# Reading a minibinder interface, side chain by side chain

The target was a dTDP-4-dehydrorhamnose 3,5-epimerase family protein from Lactobacillales: AEGKLQNNVSFSRKNVLRGLHAEPWDKYTSVADNGKVLGTWVDLREGETFGNIYQTVIDASKGIFVPRGVANGFQVLSDTVSYSYLVNDYWALELKPKYAFVNYSDPELGIEWENLEEAEVSEADKHHPLLKDVKPLKKEDLE

The starting point was a 63-residue minibinder: MEPVSEEEREEILKEKFIIIFTDDVKSVEILSAVKKDGKYYFRIEVKRKDGRVAEFDPEINLN

The predicted pose of the binder on its target:
Amino acid sequence: AEGKLQNNVSFSRKNVLRGLHAEPWDKYTSVADNGKVLGTWVDLREGETFGNIYQTVIDASKGIFVPRGVANGFQVLSDTVSYSYLVNDYWALELKPKYAFVNYSDPELGIEWENLEEAEVSEADKHHPLLKDVKPLKKEDLE
Amino acid sequence: MEPVSEEEREEILKEKFIIIFTDDVKSVEILSAVKKDGKYYFRIEVKRKDGRVAEFDPEINLN
């Protein structure tokens, strides 16, 4: 049936910072336990909204619907967190993946992370392009 | 399980199921909702302006 869901859960410790990753499918991001994250989203879709930023703290009392083509990231604020995102896998299985990435520390974005000095960031996430070098995601690639 | 009131449904849509970058969203509808043991369990539908539909079944703490 339409709307078949995949639930992807990661476990992370305090100060882990992941992102910023844009995927070609819609998703709902949330905290699946008593943890807390500083969530950050950057619109990488081609058009007038490219580069727009949203940031909020989330815990188990709320979650975020993230449109396809919007980059997702978070920094863990609690001792641990189980961070969840739900995707509509019917669309994920049929779409050619068009991923995009942007550097979490790009000064042009000006993202205020909670603790950059203690942040634990993967090697891949350290090396994403700056916003000026990101190729905006075309509408046709997000269909 | 307990029913979810209309006031609670409005709170869910305003403060608990947050939609960011809404320029391409046409409507959001809670298709069903119940609460149990301090959590909301609901099915929700997000319709896009281009006709695409996304459905999710979130679980969100009341507090």
């Amino acid at each position: 049936a339409e709307g078949k869901l995949q639930n992807n859960v990661s476990f992370s410790r305090k100060n882990v910072l992941r992102g910023l990753h844009a995927e070609p499918w819609d998703k709902y991001t949330s905290v699946a336990d008593n943890g807390k994250v500083l969530g950050t989203w950057v619109d990488l879709r081609e058009g007038e909204t490219f580069g727009n930023i949203y940031q909020t703290v989330i815990d188990a009392s709320k979650g975020i619907f993230v449109p396809r083509g919007v980059a997702n990231g978070f920094q863990v604020l609690s001792d641990t967190v189980s961070y969840s995102y739900l995707v509509n896998d019917y669309w994920a299985l049929e779409l050619k993946p068009k991923y995009a990435f942007v550097n979490y520390s790009d000064p042009e974005l000006g993202i205020e992370w909670e603790n950059l000095e203690e942040a634990e960031v993967s090697e891949a996430d350290k090396h994403h392009p700056l916003l000026k070098d990101v190729k905006p995601l075309k509408k046709e690639d997000l269909e | 399980m307990e029913p979810v009131s209309e006031e609670e449904r409005e709170e869910i849509l305003k403060e608990k199921f947050i939609i960011i970058f809404t320029d391409d969203v046409k409507s959001v509808e809670i298709l069903s909702a119940v609460k149990k043991d301090g959590k909301y369990y609901f099915r929700i539908e997000v319709k896009r302006k281009d006709g695409r539909v996304a459905e999710f079944d979130p679980e969100i703490n009341l507090n």

Let us begin with the site. The target offered a strand running through G63, I64, F65 and V66, with aromatic Y28, W41 and Y54 nearby and charged D26, D43, R45 and R68 around them. The binder paired its first strand with that strand, and laid the following loop and its fourth strand against the neighbouring surface.

All structures and binding outcomes here were computed, not measured. Each design was made from, and compared with, the best one so far, which we will call the template.

## 1. F56Y

The replacement F56Y, in the binder's fourth strand, was predicted to weaken binding. The phenylalanine had rested against target D26, K27, Y28, F65 and L86. Tyrosine kept F65 and L86 and reached N88, but left the others. Its hydroxyl found no hydrogen-bond partner on the target, so it probably added polarity without any return.

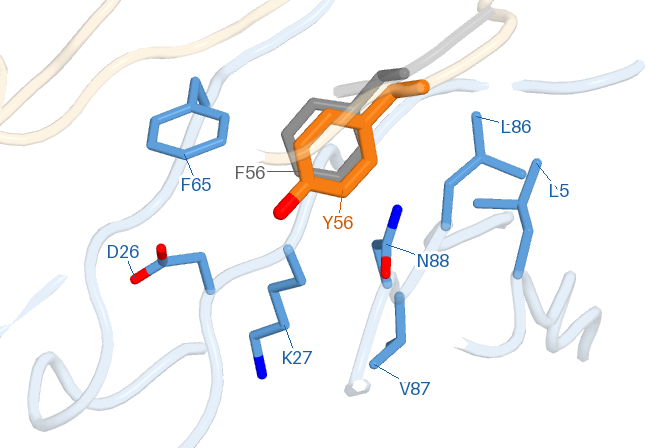
Binder replacement F56Y near target D26, K27, F65, L86 and N88, with the old side chain gray, the new one orange and target residues blue. Throughout, dashed lines are the polar contacts of just the one model drawn; the description keeps to bonds found in a majority of the models.

## 2. F21S and R52K

With F21S in the loop after the first strand and R52K in the fourth strand, computed binding fell sharply. Binder F21 had filled a patch formed by target W41, D43, N52, I53, Y54 and V70. Serine traded all that packing for hydrogen bonds to D43 and R45. Binder K52 stayed near target R68 and E143, much as arginine had. The missing ring was the likelier cause, though the replacements were not separated.

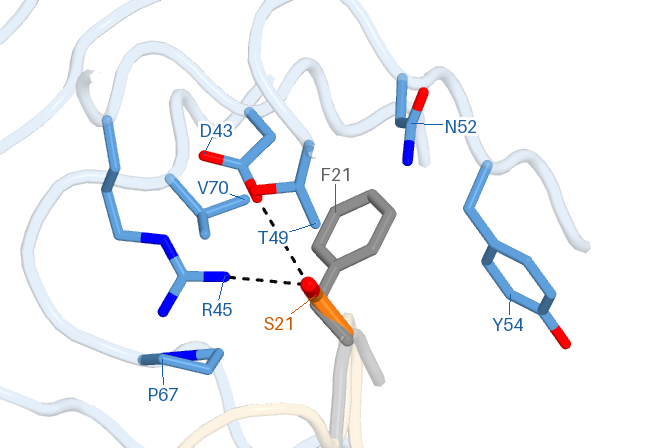
Binder replacement F21S with target D43, R45, N52, Y54 and V70.

## 3. P58S

P58S, also in the fourth strand, was expected to enhance affinity. Proline had simply leaned on target Y28. Serine kept that contact and added a hydrogen bond, plausibly suiting tyrosine's mix of ring and hydroxyl. Binder E15 and I60 also reached target K62, although K16 lost its bond to the target's S61 backbone. This design became the template.

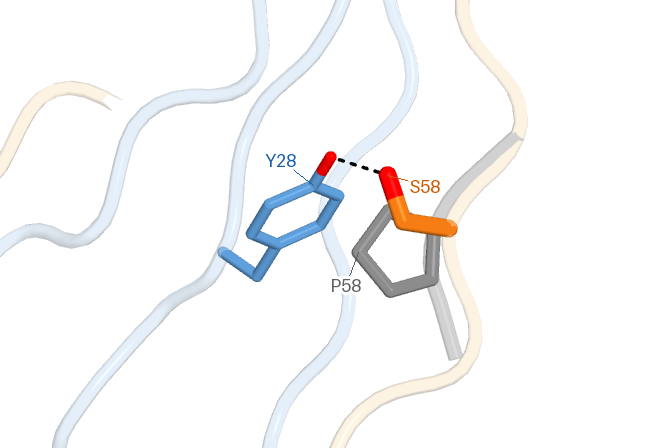
Binder replacement P58S beside target Y28.

## 4. E55Y

The modelled interaction got weaker with E55Y in the fourth strand. Glutamate had only grazed target N88, whereas the new residue hydrogen-bonded to it through the binder's backbone. The contacts did not explain the decline.

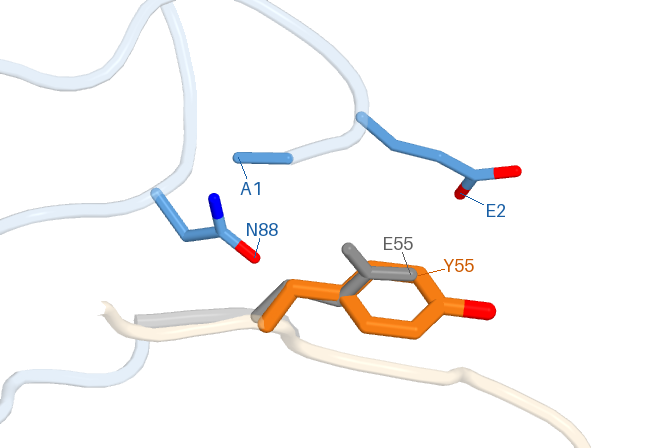
Binder replacement E55Y with target A1, E2 and N88.

## 5. F21Y

F21Y, back in the loop, was expected to give a weaker binder. Tyrosine formed hydrogen bonds to the backbone of target N52 and I53, but gave up packing against W41, V42, I53 and Y54. As with serine, polar bonds came with a loss of packing, suggesting that this patch preferred a plain hydrophobic ring.

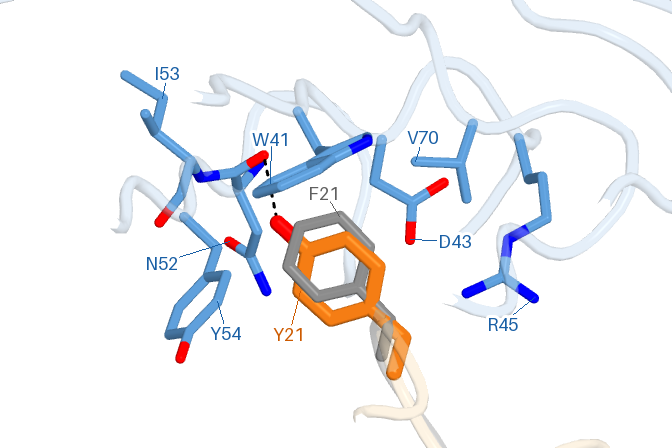
Binder replacement F21Y among target W41, D43, N52, I53, Y54 and V70.

## 6. I18P and V53P

Combining I18P in the first strand with V53P in the fourth was predicted to weaken binding greatly. Binder I18 had made backbone hydrogen bonds with target G63 and F65. Proline, which lacks an amide hydrogen, still touched I64, but those bonds vanished, as did the one between binder I20 and target F65. Binder position 53 stayed marginal to target N88. Broken strand pairing was a reasonable explanation, though either proline might also have strained the fold.

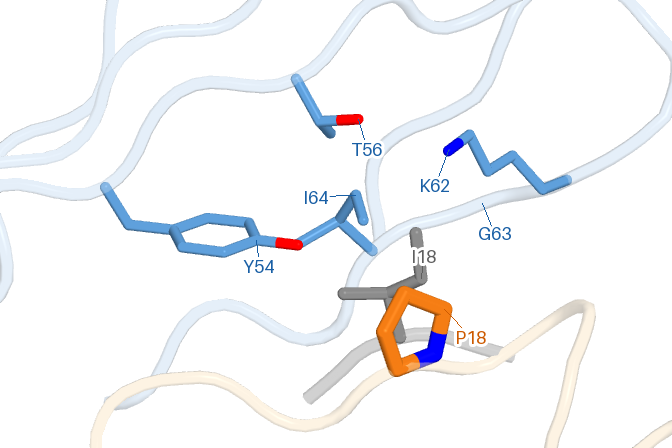
Binder replacement I18P with target K62, G63 and I64.

## 7. F17E

Computed binding dropped steeply with F17E in the first strand. Phenylalanine had nestled against target Y28 and F65, and without it the binder could not be placed reliably. There were thus no new contacts to interpret, but a carboxylate would probably be a poor substitute on that aromatic surface.

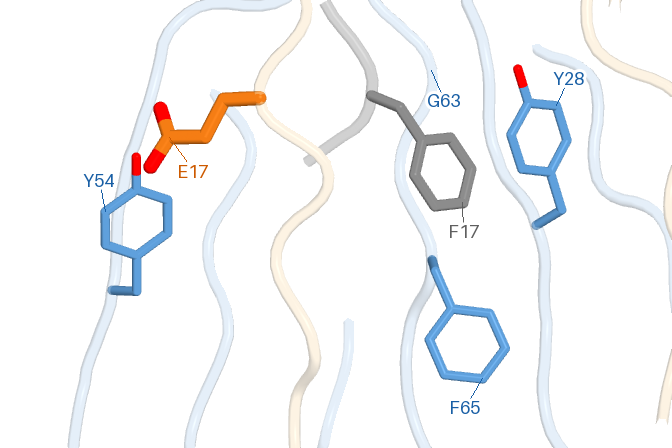
Binder replacement F17E, laid onto the template's pose, with target Y28, Y54, G63 and F65.

## 8. I60L

I60L, late in the fourth strand, left predicted affinity about the same. Leucine retained isoleucine's contacts with target S61 and K62 and added G63. This spot apparently accepted either aliphatic shape, and the template kept isoleucine.

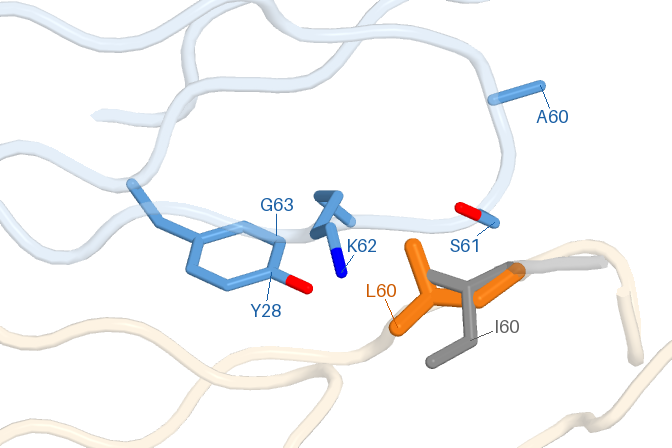
Binder replacement I60L near target S61, K62 and G63.

## 9. N63D

At the binder's C-terminus, N63D made no appreciable difference to computed binding. Both asparagine and aspartate lay at the fringe of target S61, where the added charge presumably had little to act on. The replacement was not kept.

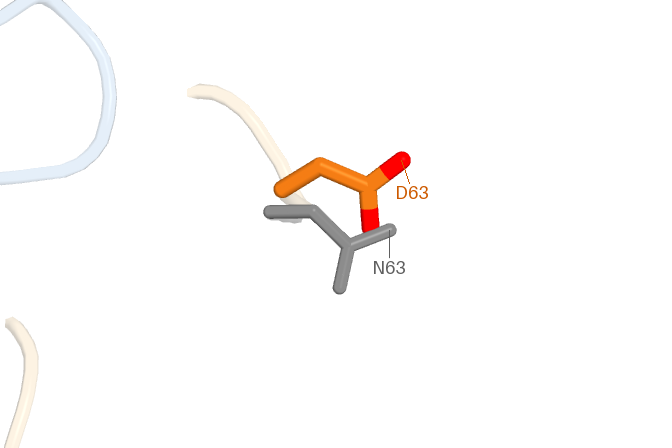
Binder replacement N63D, with no target residue close enough to be drawn.

## 10. E55H and F56Y

The neighbouring replacements E55H and F56Y together were expected to reduce affinity. Binder H55 gained a backbone hydrogen bond to target N88, and Y56 preserved the template's contacts with Y28, F65 and L86. Elsewhere, however, binder F17 lost its contact with target F65. The result agreed with F56Y alone, but histidine's share remained unknown.

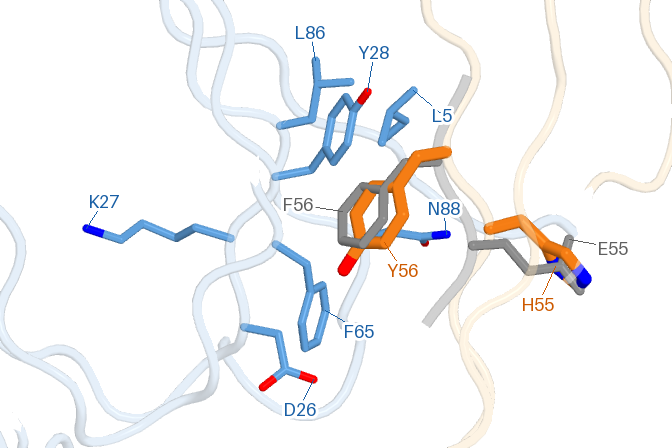
Binder replacements E55H and F56Y with target Y28, F65, L86 and N88.

## 11. A54L

A54L, in the fourth strand, was predicted to strengthen binding. Alanine had scarcely reached target D26, F65 and N88, while leucine settled against each of them. Binder V25 also came into contact with target F65. The larger hydrophobic side chain seemed to fill spare room beside that ring. This design became the template, carrying S58 and L54.

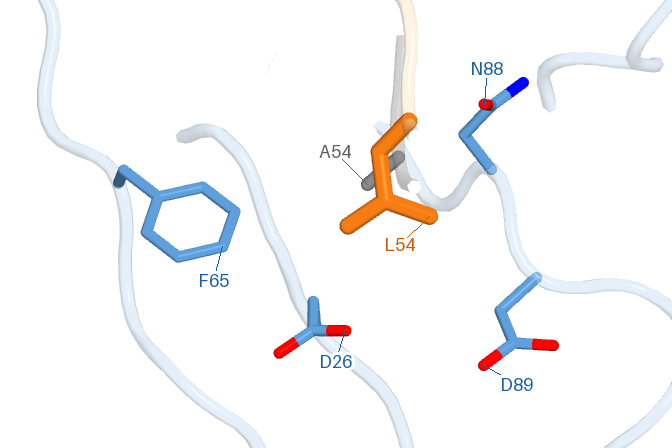
Binder replacement A54L with target D26, F65, N88 and D89.

## 12. E55A

With E55A, the modelled interaction was essentially unchanged. By now binder E55 made a backbone hydrogen bond to target N88, and alanine made it too. The glutamate side chain therefore appeared dispensable, though it stayed in the template.

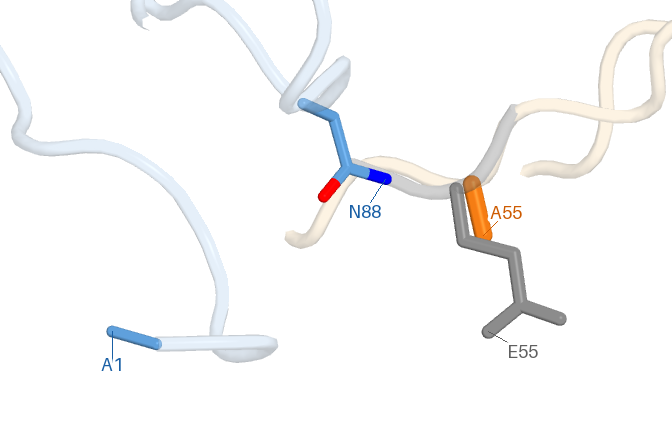
Binder replacement E55A near target A1 and N88.

## 13. F17E and R48H

F17E together with R48H, in the third strand, was expected to make a far weaker binder. In the template, F17 lay against target Y28 and F65, and R48 formed a salt bridge with target D26. No trustworthy arrangement of the complex emerged. Because F17E alone had done the same, this said little about histidine at position 48.

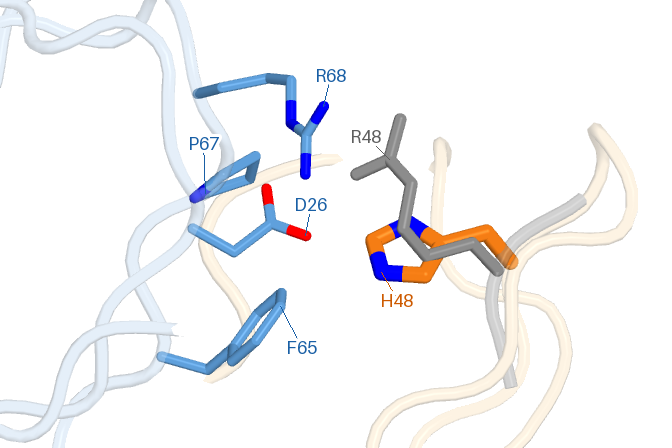
Binder replacement R48H with target D26, F65, P67 and R68.

## 14. K16S and D24A

Computed binding went up with K16S in the first helix and D24A in the loop. Binder S16 kept the backbone pairing with target G63 and restored a hydrogen bond to the S61 backbone. Alanine gave up binder D24's salt bridge to target R45, while binder R48 gained one with target E143. The serine may have helped anchor the strand pairing, but neither replacement was tested alone. Both were carried into the template.

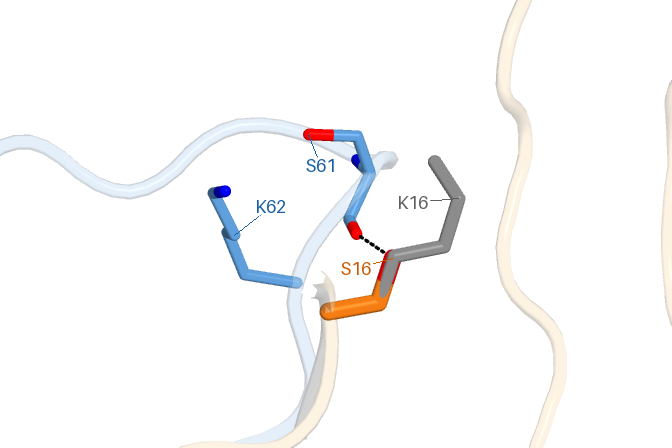
Binder replacement K16S near target S61 and K62.

## 15. S58P

S58P, restoring the original proline, was predicted to weaken binding. Contact with target Y28 remained, but the hydrogen bond disappeared, along with the backbone bond from binder E15 to target K62. This mirrored design 3 and supported serine's value in a different background.

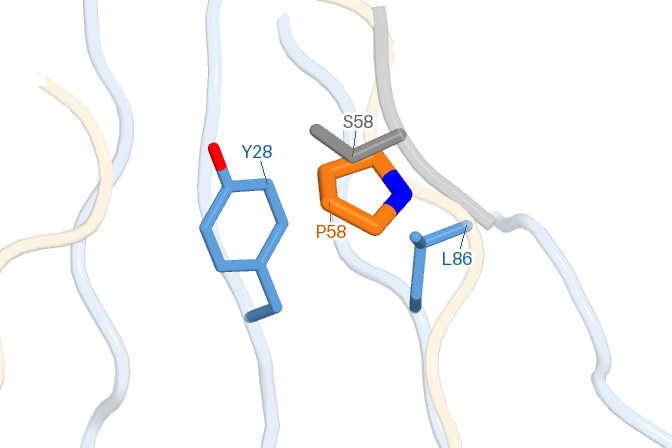
Binder replacement S58P with target Y28 and L86.

## 16. E55Y and S58P

Pairing E55Y with S58P was expected to reduce affinity. Binder Y55 kept the backbone bond to target N88, while P58 again lacked the hydrogen bond to target Y28. Each replacement had lowered computed binding on its own, so their contributions here could not be assigned.

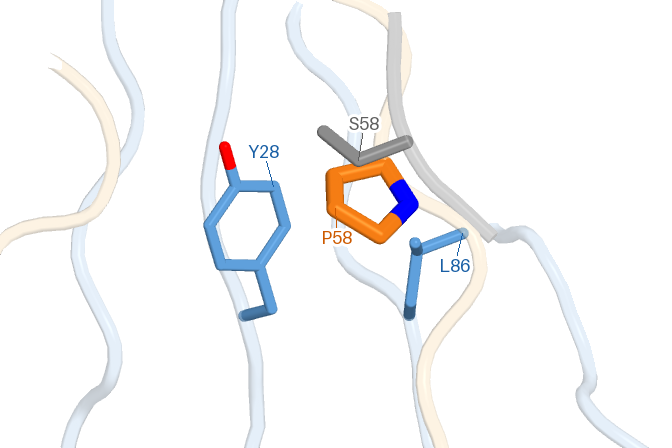
Binder replacement S58P, from the design also carrying E55Y, with target Y28 and L86.

## The final design and what the target wanted

The best design overall was design 14, carrying K16S, D24A, A54L and P58S. It was predicted to bind far more strongly than the start, with a confidently modelled interface.

Its sequence was: MEPVSEEEREEILKESFIIIFTDAVKSVEILSAVKKDGKYYFRIEVKRKDGRVLEFDSEINLN

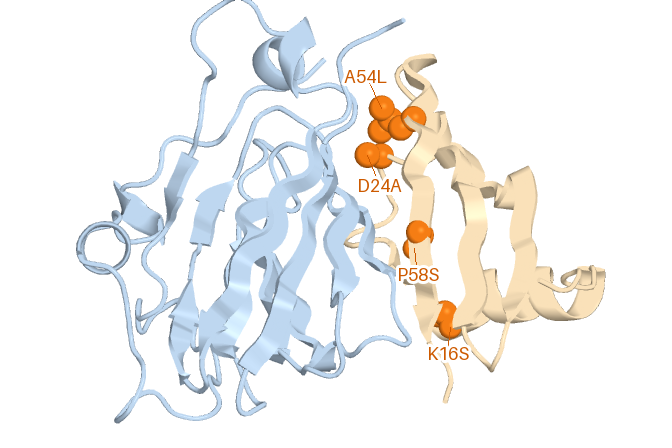
The whole final complex, with the target pale blue, the binder pale orange and side chains that differ from the start shown as orange spheres.

The predictions favored an intact backbone pairing between binder positions 16, 18 and 20 and target G63 and F65, surrounded by hydrophobic side chains. They favored phenylalanine at binder 17 and 56, against target Y28 and F65, and at 21, against W41 and Y54. Leucine at binder 54 covered more of target F65, and serine at 58 supplied a hydrogen bond to Y28. S16 and A24 were favored as a pair, while binder 60 and 63 tolerated the conservative replacements tried, and 55 accepted alanine.

The predictions argued against a negative charge at binder 17, tyrosine at 21, 55 or 56, and proline at 58. They also disfavored the designs with serine at 21 or prolines at 18 and 53. Above all, they favored adding hydrogen bonds where the existing packing survived.